# Design review: a helical minibinder against iguanian interleukin-1

The binder covered a patch of interleukin-1 from Iguania where strands, loops and short helices met, placing hydrophobic side chains among charged and polar ones.

Target sequence, possibly a single domain of the protein: MEMTVEMKPKKSIAEEMADLFHEFPNPKDTVTTAELAKPWNYQIWDLSQKYLSLSNNTLVAAPKGSNSPEEVLAVVPNRGFENSSSTIFPIFMGLQDGNRVLSCIETGAQPQISIMEEGIMKLYKNVQPFKNFTFLNHPEDSQQTCSFESAAFPGWFLSTSTEPNKPIGLSRKGGAEIATFYFIKK

Starting binder, 63 residues: MAEELTEEEKEEYLRALEEVVEEYRKKYGEPKESYYEMLAFLAASRFGKLGAFLEFYYELMKQ

Folding the sequences together gives this model.
Amino acid sequence: MEMTVEMKPKKSIAEEMADLFHEFPNPKDTVTTAELAKPWNYQIWDLSQKYLSLSNNTLVAAPKGSNSPEEVLAVVPNRGFENSSSTIFPIFMGLQDGNRVLSCIETGAQPQISIMEEGIMKLYKNVQPFKNFTFLNHPEDSQQTCSFESAAFPGWFLSTSTEPNKPIGLSRKGGAEIATFYFIKK
Amino acid sequence: MAEELTEEEKEEYLRALEEVVEEYRKKYGEPKESYYEMLAFLAASRFGKLGAFLEFYYELMKQ
Repeated sequence: MEMTVEMKPKKSIAEEMADLFHEFPNPKDTVTTAELAKPWNYQIWDLSQKYLSLSNNTLVAAPKGSNSPEEVLAVVPNRGFENSSSTIFPIFMGLQDGNRVLSCIETGAQPQISIMEEGIMKLYKNVQPFKNFTFLNHPEDSQQTCSFESAAFPGWFLSTSTEPNKPIGLSRKGGAEIATFYFIKK
Repeated sequence: MAEELTEEEKEEYLRALEEVVEEYRKKYGEPKESYYEMLAFLAASRFGKLGAFLEFYYELMKQ
């Protein structure tokens, strides 16, 4: 049901994340939920309205108005990550094919994003921390924006370059890269 | 029930884990010790007994 036509108040990202977690209960408490549920789909744009596009198995941030295909992310909760906050949401994010997921790994001087071949629903169903696949979603109450902290690398956030068509990565907040995103449920 | 693994299945899993570790090494370099839980999952997901293979991995790591 599409409620935006009926003048319903729009949900914040935090409210949407709470709803996501309710739709995807802990698999240890149910036997069939994962077979019925499908990942939610989210558009993601940085504050400069660059969108994600897949190029040579690498996600890059393309400027608004580019001809590159837009990647919409599949999102499911991580029910295996111990979280003491009610305002931070541990999630898995992947490509819409359901078989490739975003991961945070260190390959030299700093951590980076890599796409790994793995079923996003397998991660959800096999309740474990999976820190390398986990992003901590930090919604901002006053805007439809958020940030994504790496669970494997605390203090490092999903980020995009200020330059167009560069790979997405991880960075400390307060640096030159963009770490705040619009996150829009489709 | 498929809780127990045959010795053949355990050997297949260990070979798969070795392959996954080597693929990681070629792409990204030597994995940190903390990454082996992730790599064990990637290997185990090739099989229909994912939970059993992960339990086998965890028991192996206790030794």

Every structure and binding outcome described here was computed rather than measured.

At the start, Tyr24 and Tyr28 in the binder's first helix lay against target Ile105, and binder Lys32, in a loop, formed a salt bridge with target Glu106. The second helix laid Tyr35, Met38, Phe41, Leu42 and Ser45 across the patch, while Leu50 and Tyr58 in the third reached target Asn126 and Gln128, respectively. All mutations were in the binder, and each variant was compared with its parent, the best design up to that point.

## Phe41→Tyr and Leu42→Tyr

Against the target, the Phe41→Tyr, Leu42→Tyr form was predicted to perform far worse than the parent. Phe41 had nestled among target Glu118, Lys122, Leu123, Asn126 and Phe130, with Leu42 against Glu118. The variant could not be placed reliably, so crowding by the larger side chains was only a possible explanation.

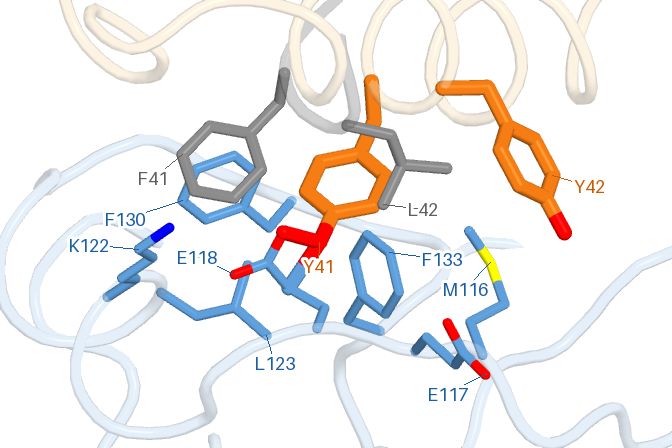
Phe41→Tyr and Leu42→Tyr, with old side chains in gray, new ones in orange, and target residues including Glu118, Leu123 and Phe130 in blue. Only one of the repeated predictions is pictured each time, with dashes for its possible hydrogen bonds; only those that persist from model to model count as bonds in the text.

## Lys32→Glu and Phe41→Trp

With Lys32→Glu and Phe41→Trp, modelled binding deteriorated sharply relative to the parent. No dependable complex emerged. Glutamate may have turned the salt bridge with target Glu106 into a repulsion, and tryptophan may have overfilled the space around position 41.

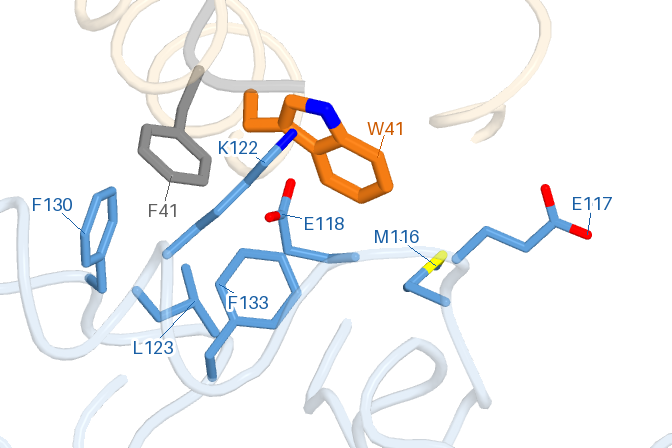
Phe41→Trp beside target Glu118, Lys122, Leu123 and Phe130.

## Phe41→Tyr and Leu50→Val

The predicted effect of Phe41→Tyr with Leu50→Val was much weaker binding. Tyrosine added a hydroxyl to a closely surrounded ring, and valine shortened the side chain that had met target Asn126. The binder's position became uncertain, leaving the cause unresolved.

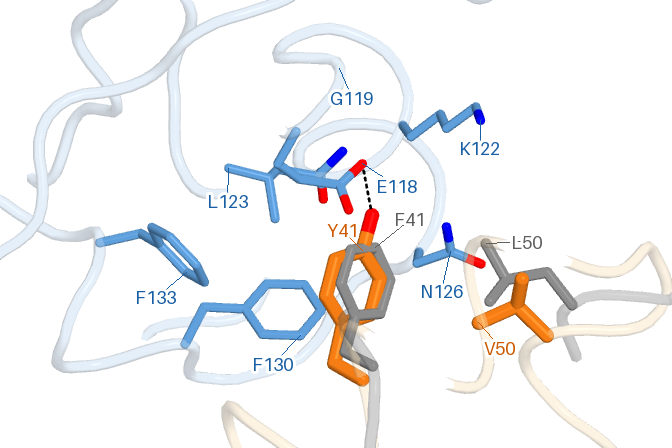
Phe41→Tyr and Leu50→Val near target Lys122, Asn126 and Phe130.

## Tyr24→Phe and Phe53→Leu

Tyr24→Phe with Phe53→Leu seemed to enhance predicted affinity, and this variant became the parent. Phe24 still rested on target Ile105, while position 53, in the third helix, had no lasting target contact before or after. Binder Glu37 gained packing and a backbone hydrogen bond with target Phe130, binder Met38 reached Ile105, and binder Tyr28 lost target Thr107. Removing a hydroxyl may have suited the nonpolar Ile105, but Leu53 could also have adjusted the helical bundle.

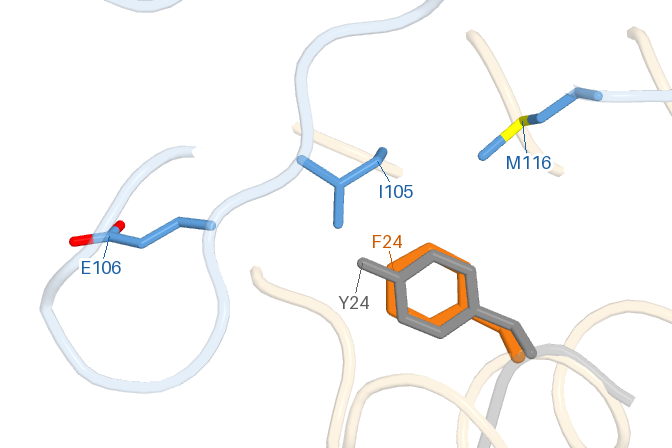
Tyr24→Phe beside target Ile105, Glu106 and Met116.

## Leu50→Ile and Tyr58→Arg

In computed binding, Leu50→Ile with Tyr58→Arg had the advantage over the parent, and both mutations were carried forward. Ile50 only grazed target Asn126, where leucine had packed, and Arg58 merely brushed target Gln128, giving up tyrosine's packing and hydrogen bond. Binder Glu37 also lost its hold on target Phe130. These thinner contacts did not explain the gain.

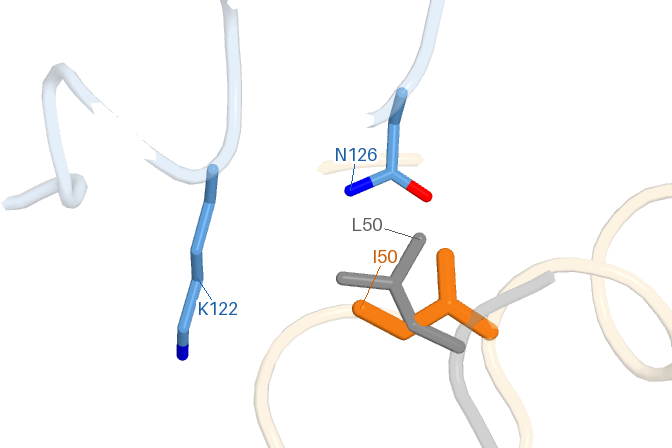
Leu50→Ile beside target Lys122 and Asn126.

## Phe24→Leu and Ser45→Lys

The Phe24→Leu, Ser45→Lys form performed far worse than the new parent in the prediction, and had no trustworthy placement. Ser45 had hydrogen-bonded to target Glu118 and the backbone of Lys122, a close arrangement that a long lysine probably could not reproduce. Leucine also removed the ring facing target Ile105.

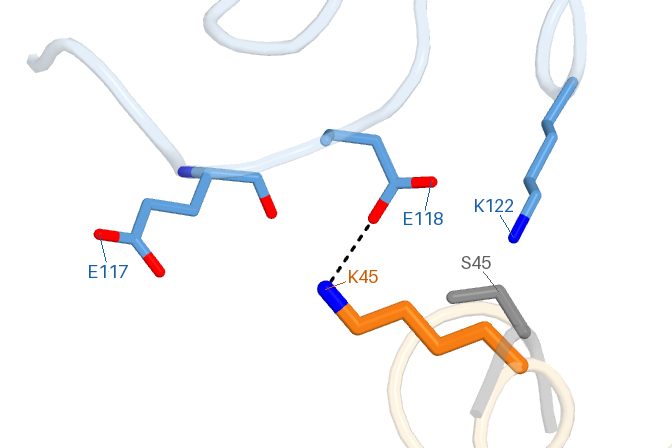
Ser45→Lys near target Glu117, Glu118 and Lys122.

## Tyr35→Asn and Met38→Gln

For Tyr35→Asn with Met38→Gln, expected binding deteriorated severely. Tyr35 had hydrogen-bonded to the backbone of target Glu106 and leaned on Asn132, while Met38 had sat among target Ile105, Met116, Asn132 and Phe133. No clear binding mode remained, perhaps because polar amides suited this largely hydrophobic area poorly.

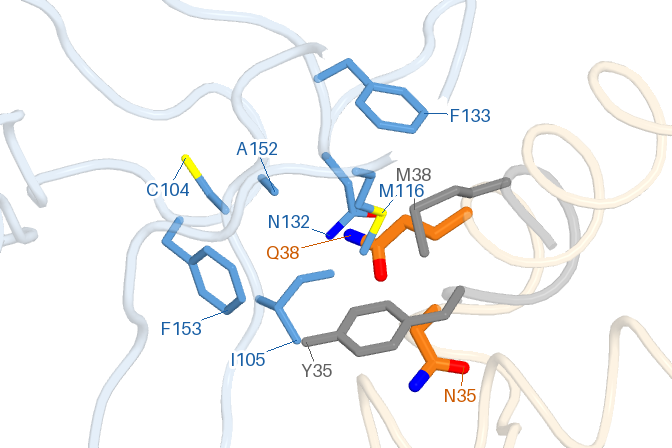
Tyr35→Asn and Met38→Gln, overlaid on the parent's pose, near target Ile105, Met116, Asn132 and Phe133.

## Glu37→Gln and Leu42→Tyr

The computed effect of Glu37→Gln with Leu42→Tyr was much weaker binding. In the parent, Glu37 had only skimmed target Gln128, whereas Leu42 had pressed against target Glu118. That cast more suspicion on the bulky tyrosine, though there was no reliable complex to confirm it.

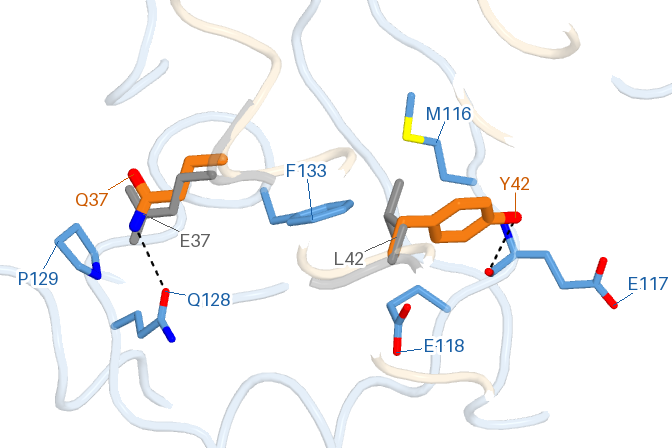
Glu37→Gln and Leu42→Tyr near target Met116, Glu118 and Gln128.

## Phe41→Tyr and Leu42→His

Phe41→Tyr with Leu42→His seemed to diminish predicted affinity greatly. Both mutations added polar groups where nonpolar side chains had met target Glu118. Burying those groups may have been costly, but the variant's placement was too uncertain to tell.

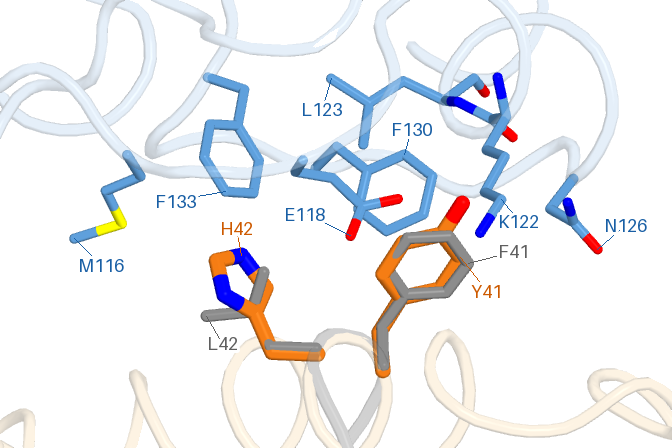
Phe41→Tyr and Leu42→His, overlaid on the parent's pose, near target Glu118, Leu123 and Phe130.

## Phe41→Val and Ser45→Gln

Against Phe41→Val with Ser45→Gln, the parent held a large advantage in modelled binding. The binder adopted a different pose, with Val41 against target Asn57 and Gln45 against target Pro167. Losing both the ring and the short serine plausibly loosened its grip around target Glu118 and Lys122.

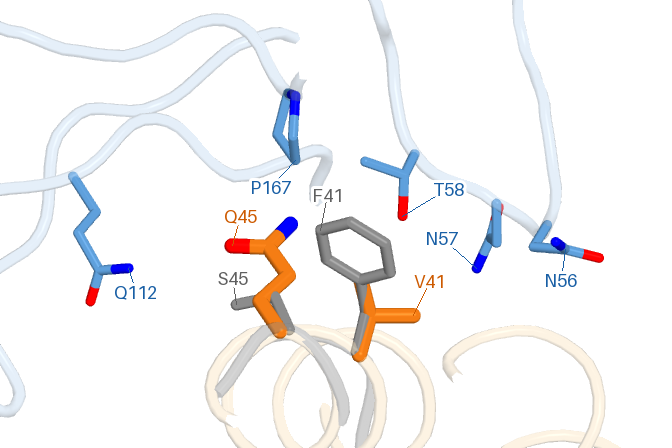
Phe41→Val and Ser45→Gln, with the parent overlaid on the new pose, near target Asn57 and Pro167.

## Met38→Tyr and Leu54→Lys

The Met38→Tyr, Leu54→Lys form was expected to perform far worse than the parent, and it yielded no convincing complex. A rigid ring may not have fitted where flexible methionine lay among target Ile105, Met116 and Phe133. Leu54, in the third helix, had scarcely reached target Gln128, though a charge there could have disturbed the binder itself.

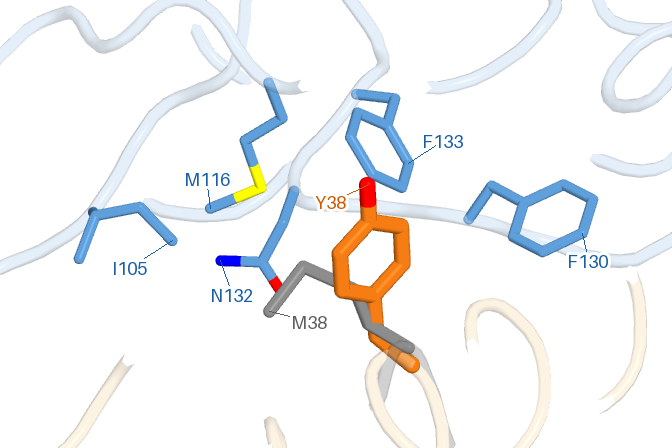
Met38→Tyr, overlaid on the parent's pose, near target Ile105, Met116 and Phe133.

## Phe24→Tyr and Phe41→Asp

With Phe24→Tyr and Phe41→Asp, predicted binding deteriorated steeply, and the binder found no well-defined position. Tyr24 had been compatible with target Ile105 in the starting design, so aspartate was the likelier cause, putting a negative charge where a ring had met target Glu118 and Leu123.

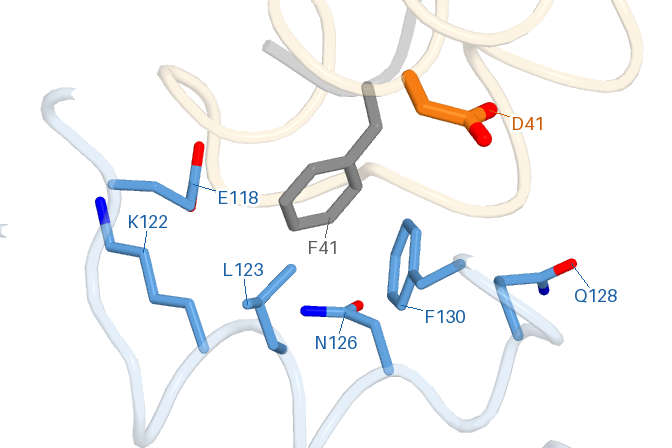
Phe41→Asp among target Glu118, Lys122, Leu123 and Phe130.

## Tyr35→Trp and Phe41→Ile

The expected effect of Tyr35→Trp with Phe41→Ile was far weaker binding. The new contacts could not be established. Tryptophan may have broken the hydrogen bond to the backbone of target Glu106, and branched isoleucine, although hydrophobic, may have fitted target Leu123 and Phe130 less well than a flat ring.

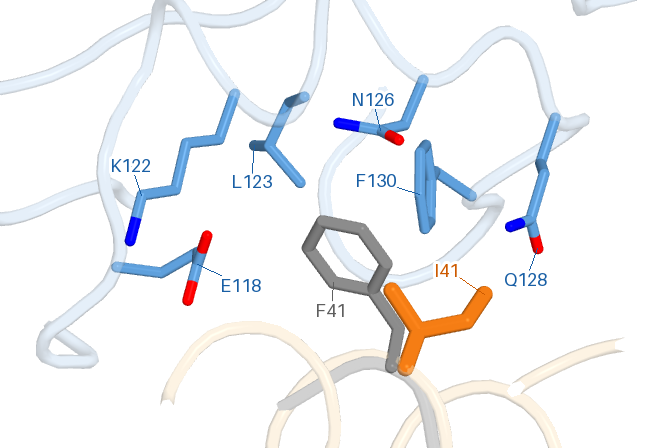
Phe41→Ile, overlaid on the parent's pose, near target Leu123, Asn126 and Phe130.

## Phe24→Leu and Glu37→Gly

Phe24→Leu with Glu37→Gly appeared to diminish modelled affinity greatly. Leu24 made only glancing contact with target Ile105 and Met116, and Gly37 lost the faint contact with target Gln128. Binder Tyr35 traded target Asn132 for Ile105, binder Tyr28 lost Met116, and binder Leu42 gained target Phe133. Looser packing at position 24 and glycine's tendency to destabilize helices could both have contributed.

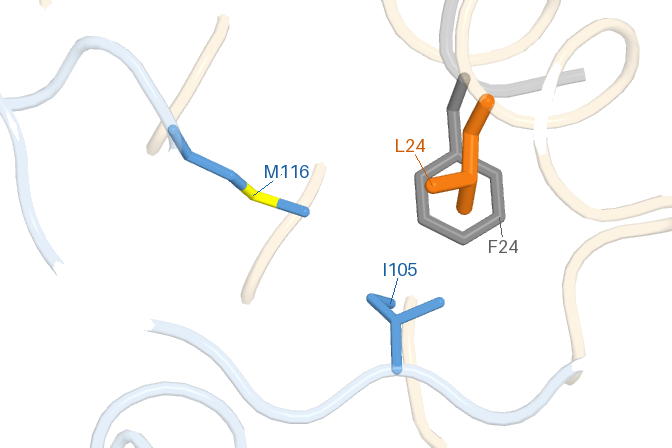
Phe24→Leu beside target Ile105 and Met116.

## Phe41→Trp and Arg58→Glu

Comparing Phe41→Trp plus Arg58→Glu with the parent, predicted binding favored the parent by a wide margin. No credible pose was found. Arg58 had hardly engaged target Gln128, which pointed toward tryptophan's bulk, although the charge reversal could not be excluded.

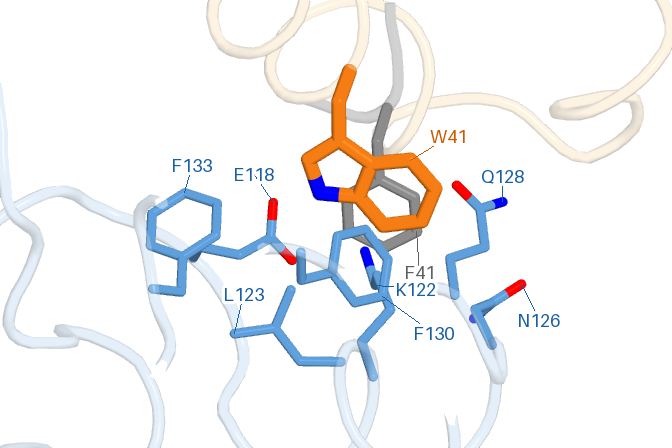
Phe41→Trp among target Glu118, Leu123, Phe130 and Phe133.

## Phe24→Tyr and Tyr28→Arg

Against the target, the Phe24→Tyr, Tyr28→Arg form was computed to perform worse than the parent. Tyr28 had covered target Ile105, Thr107, Ser114 and Met116. Arginine kept the hydrogen bond to Ser114 but packed only against Ile105 and Thr107. In the binder, Tyr24 merely skirted Ile105 and Met38 lost it, while Tyr35 gained it. Reduced hydrophobic coverage probably accounted for the decline.

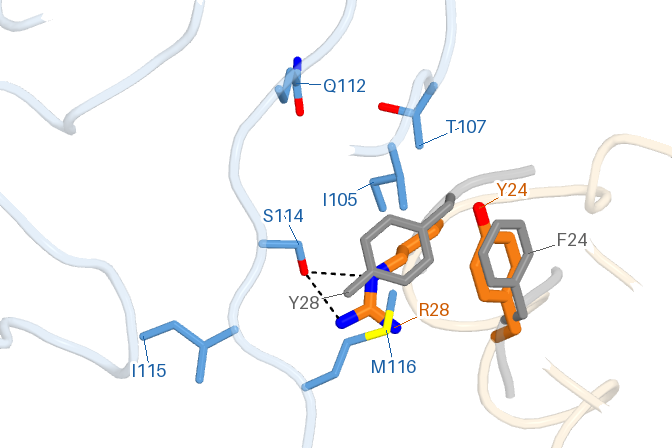
Phe24→Tyr and Tyr28→Arg near target Ile105, Thr107, Ser114 and Met116.

## Tyr28→His and Leu42→His

With Tyr28→His and Leu42→His, modelled binding deteriorated relative to the parent. His28 retained target Ile105 and hydrogen-bonded to Thr107, but lost Ser114 and Met116. His42 met target Met116 and hydrogen-bonded to Glu118, while binder Tyr35 and Glu37 gained target Ile105 and Phe130, respectively. The new contacts apparently did not make up for the lost ones.

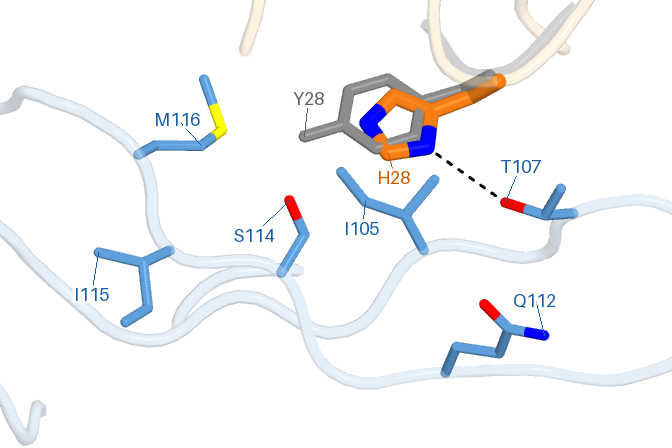
Tyr28→His near target Ile105, Thr107, Ser114 and Met116.

## The final design and what the target wanted

The best design carried Tyr24→Phe, Leu50→Ile, Phe53→Leu and Tyr58→Arg. It was predicted to bind far better than the start, with a confidently modelled interface.

Final sequence: MAEELTEEEKEEYLRALEEVVEEFRKKYGEPKESYYEMLAFLAASRFGKIGALLEFYRELMKQ

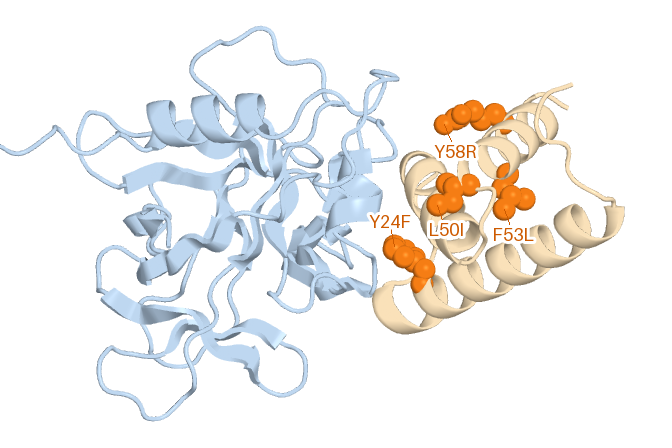
The final complex, with the target in pale blue, the binder in pale orange and side chains that differ from the start as orange spheres.

Because mutations came in pairs, preferences at single positions remained inferences. In the binder's second helix, the predictions favored an unsubstituted phenyl ring at 41, against target Leu123 and Phe130, and flexible, nonpolar Met38 against target Ile105, Met116 and Phe133. Around these, they favored Leu42 and a small, hydrogen-bonding Ser45 beside target Glu118, with Tyr35 and the loop's positive Lys32 engaging target Glu106. In the first helix, they favored aromatic Phe24 and Tyr28 over target Ile105, the latter also hydrogen-bonding to Ser114. The third helix accepted changes that reduced its contacts.

The predictions disfavored every variant that replaced Phe41, whether with a larger, smaller or more polar residue. They also weighed against leucine at 24, polar or bulky replacements at 38 and 42, long side chains at 45 and, more tentatively, a negative charge at 32 or glycine within the second helix.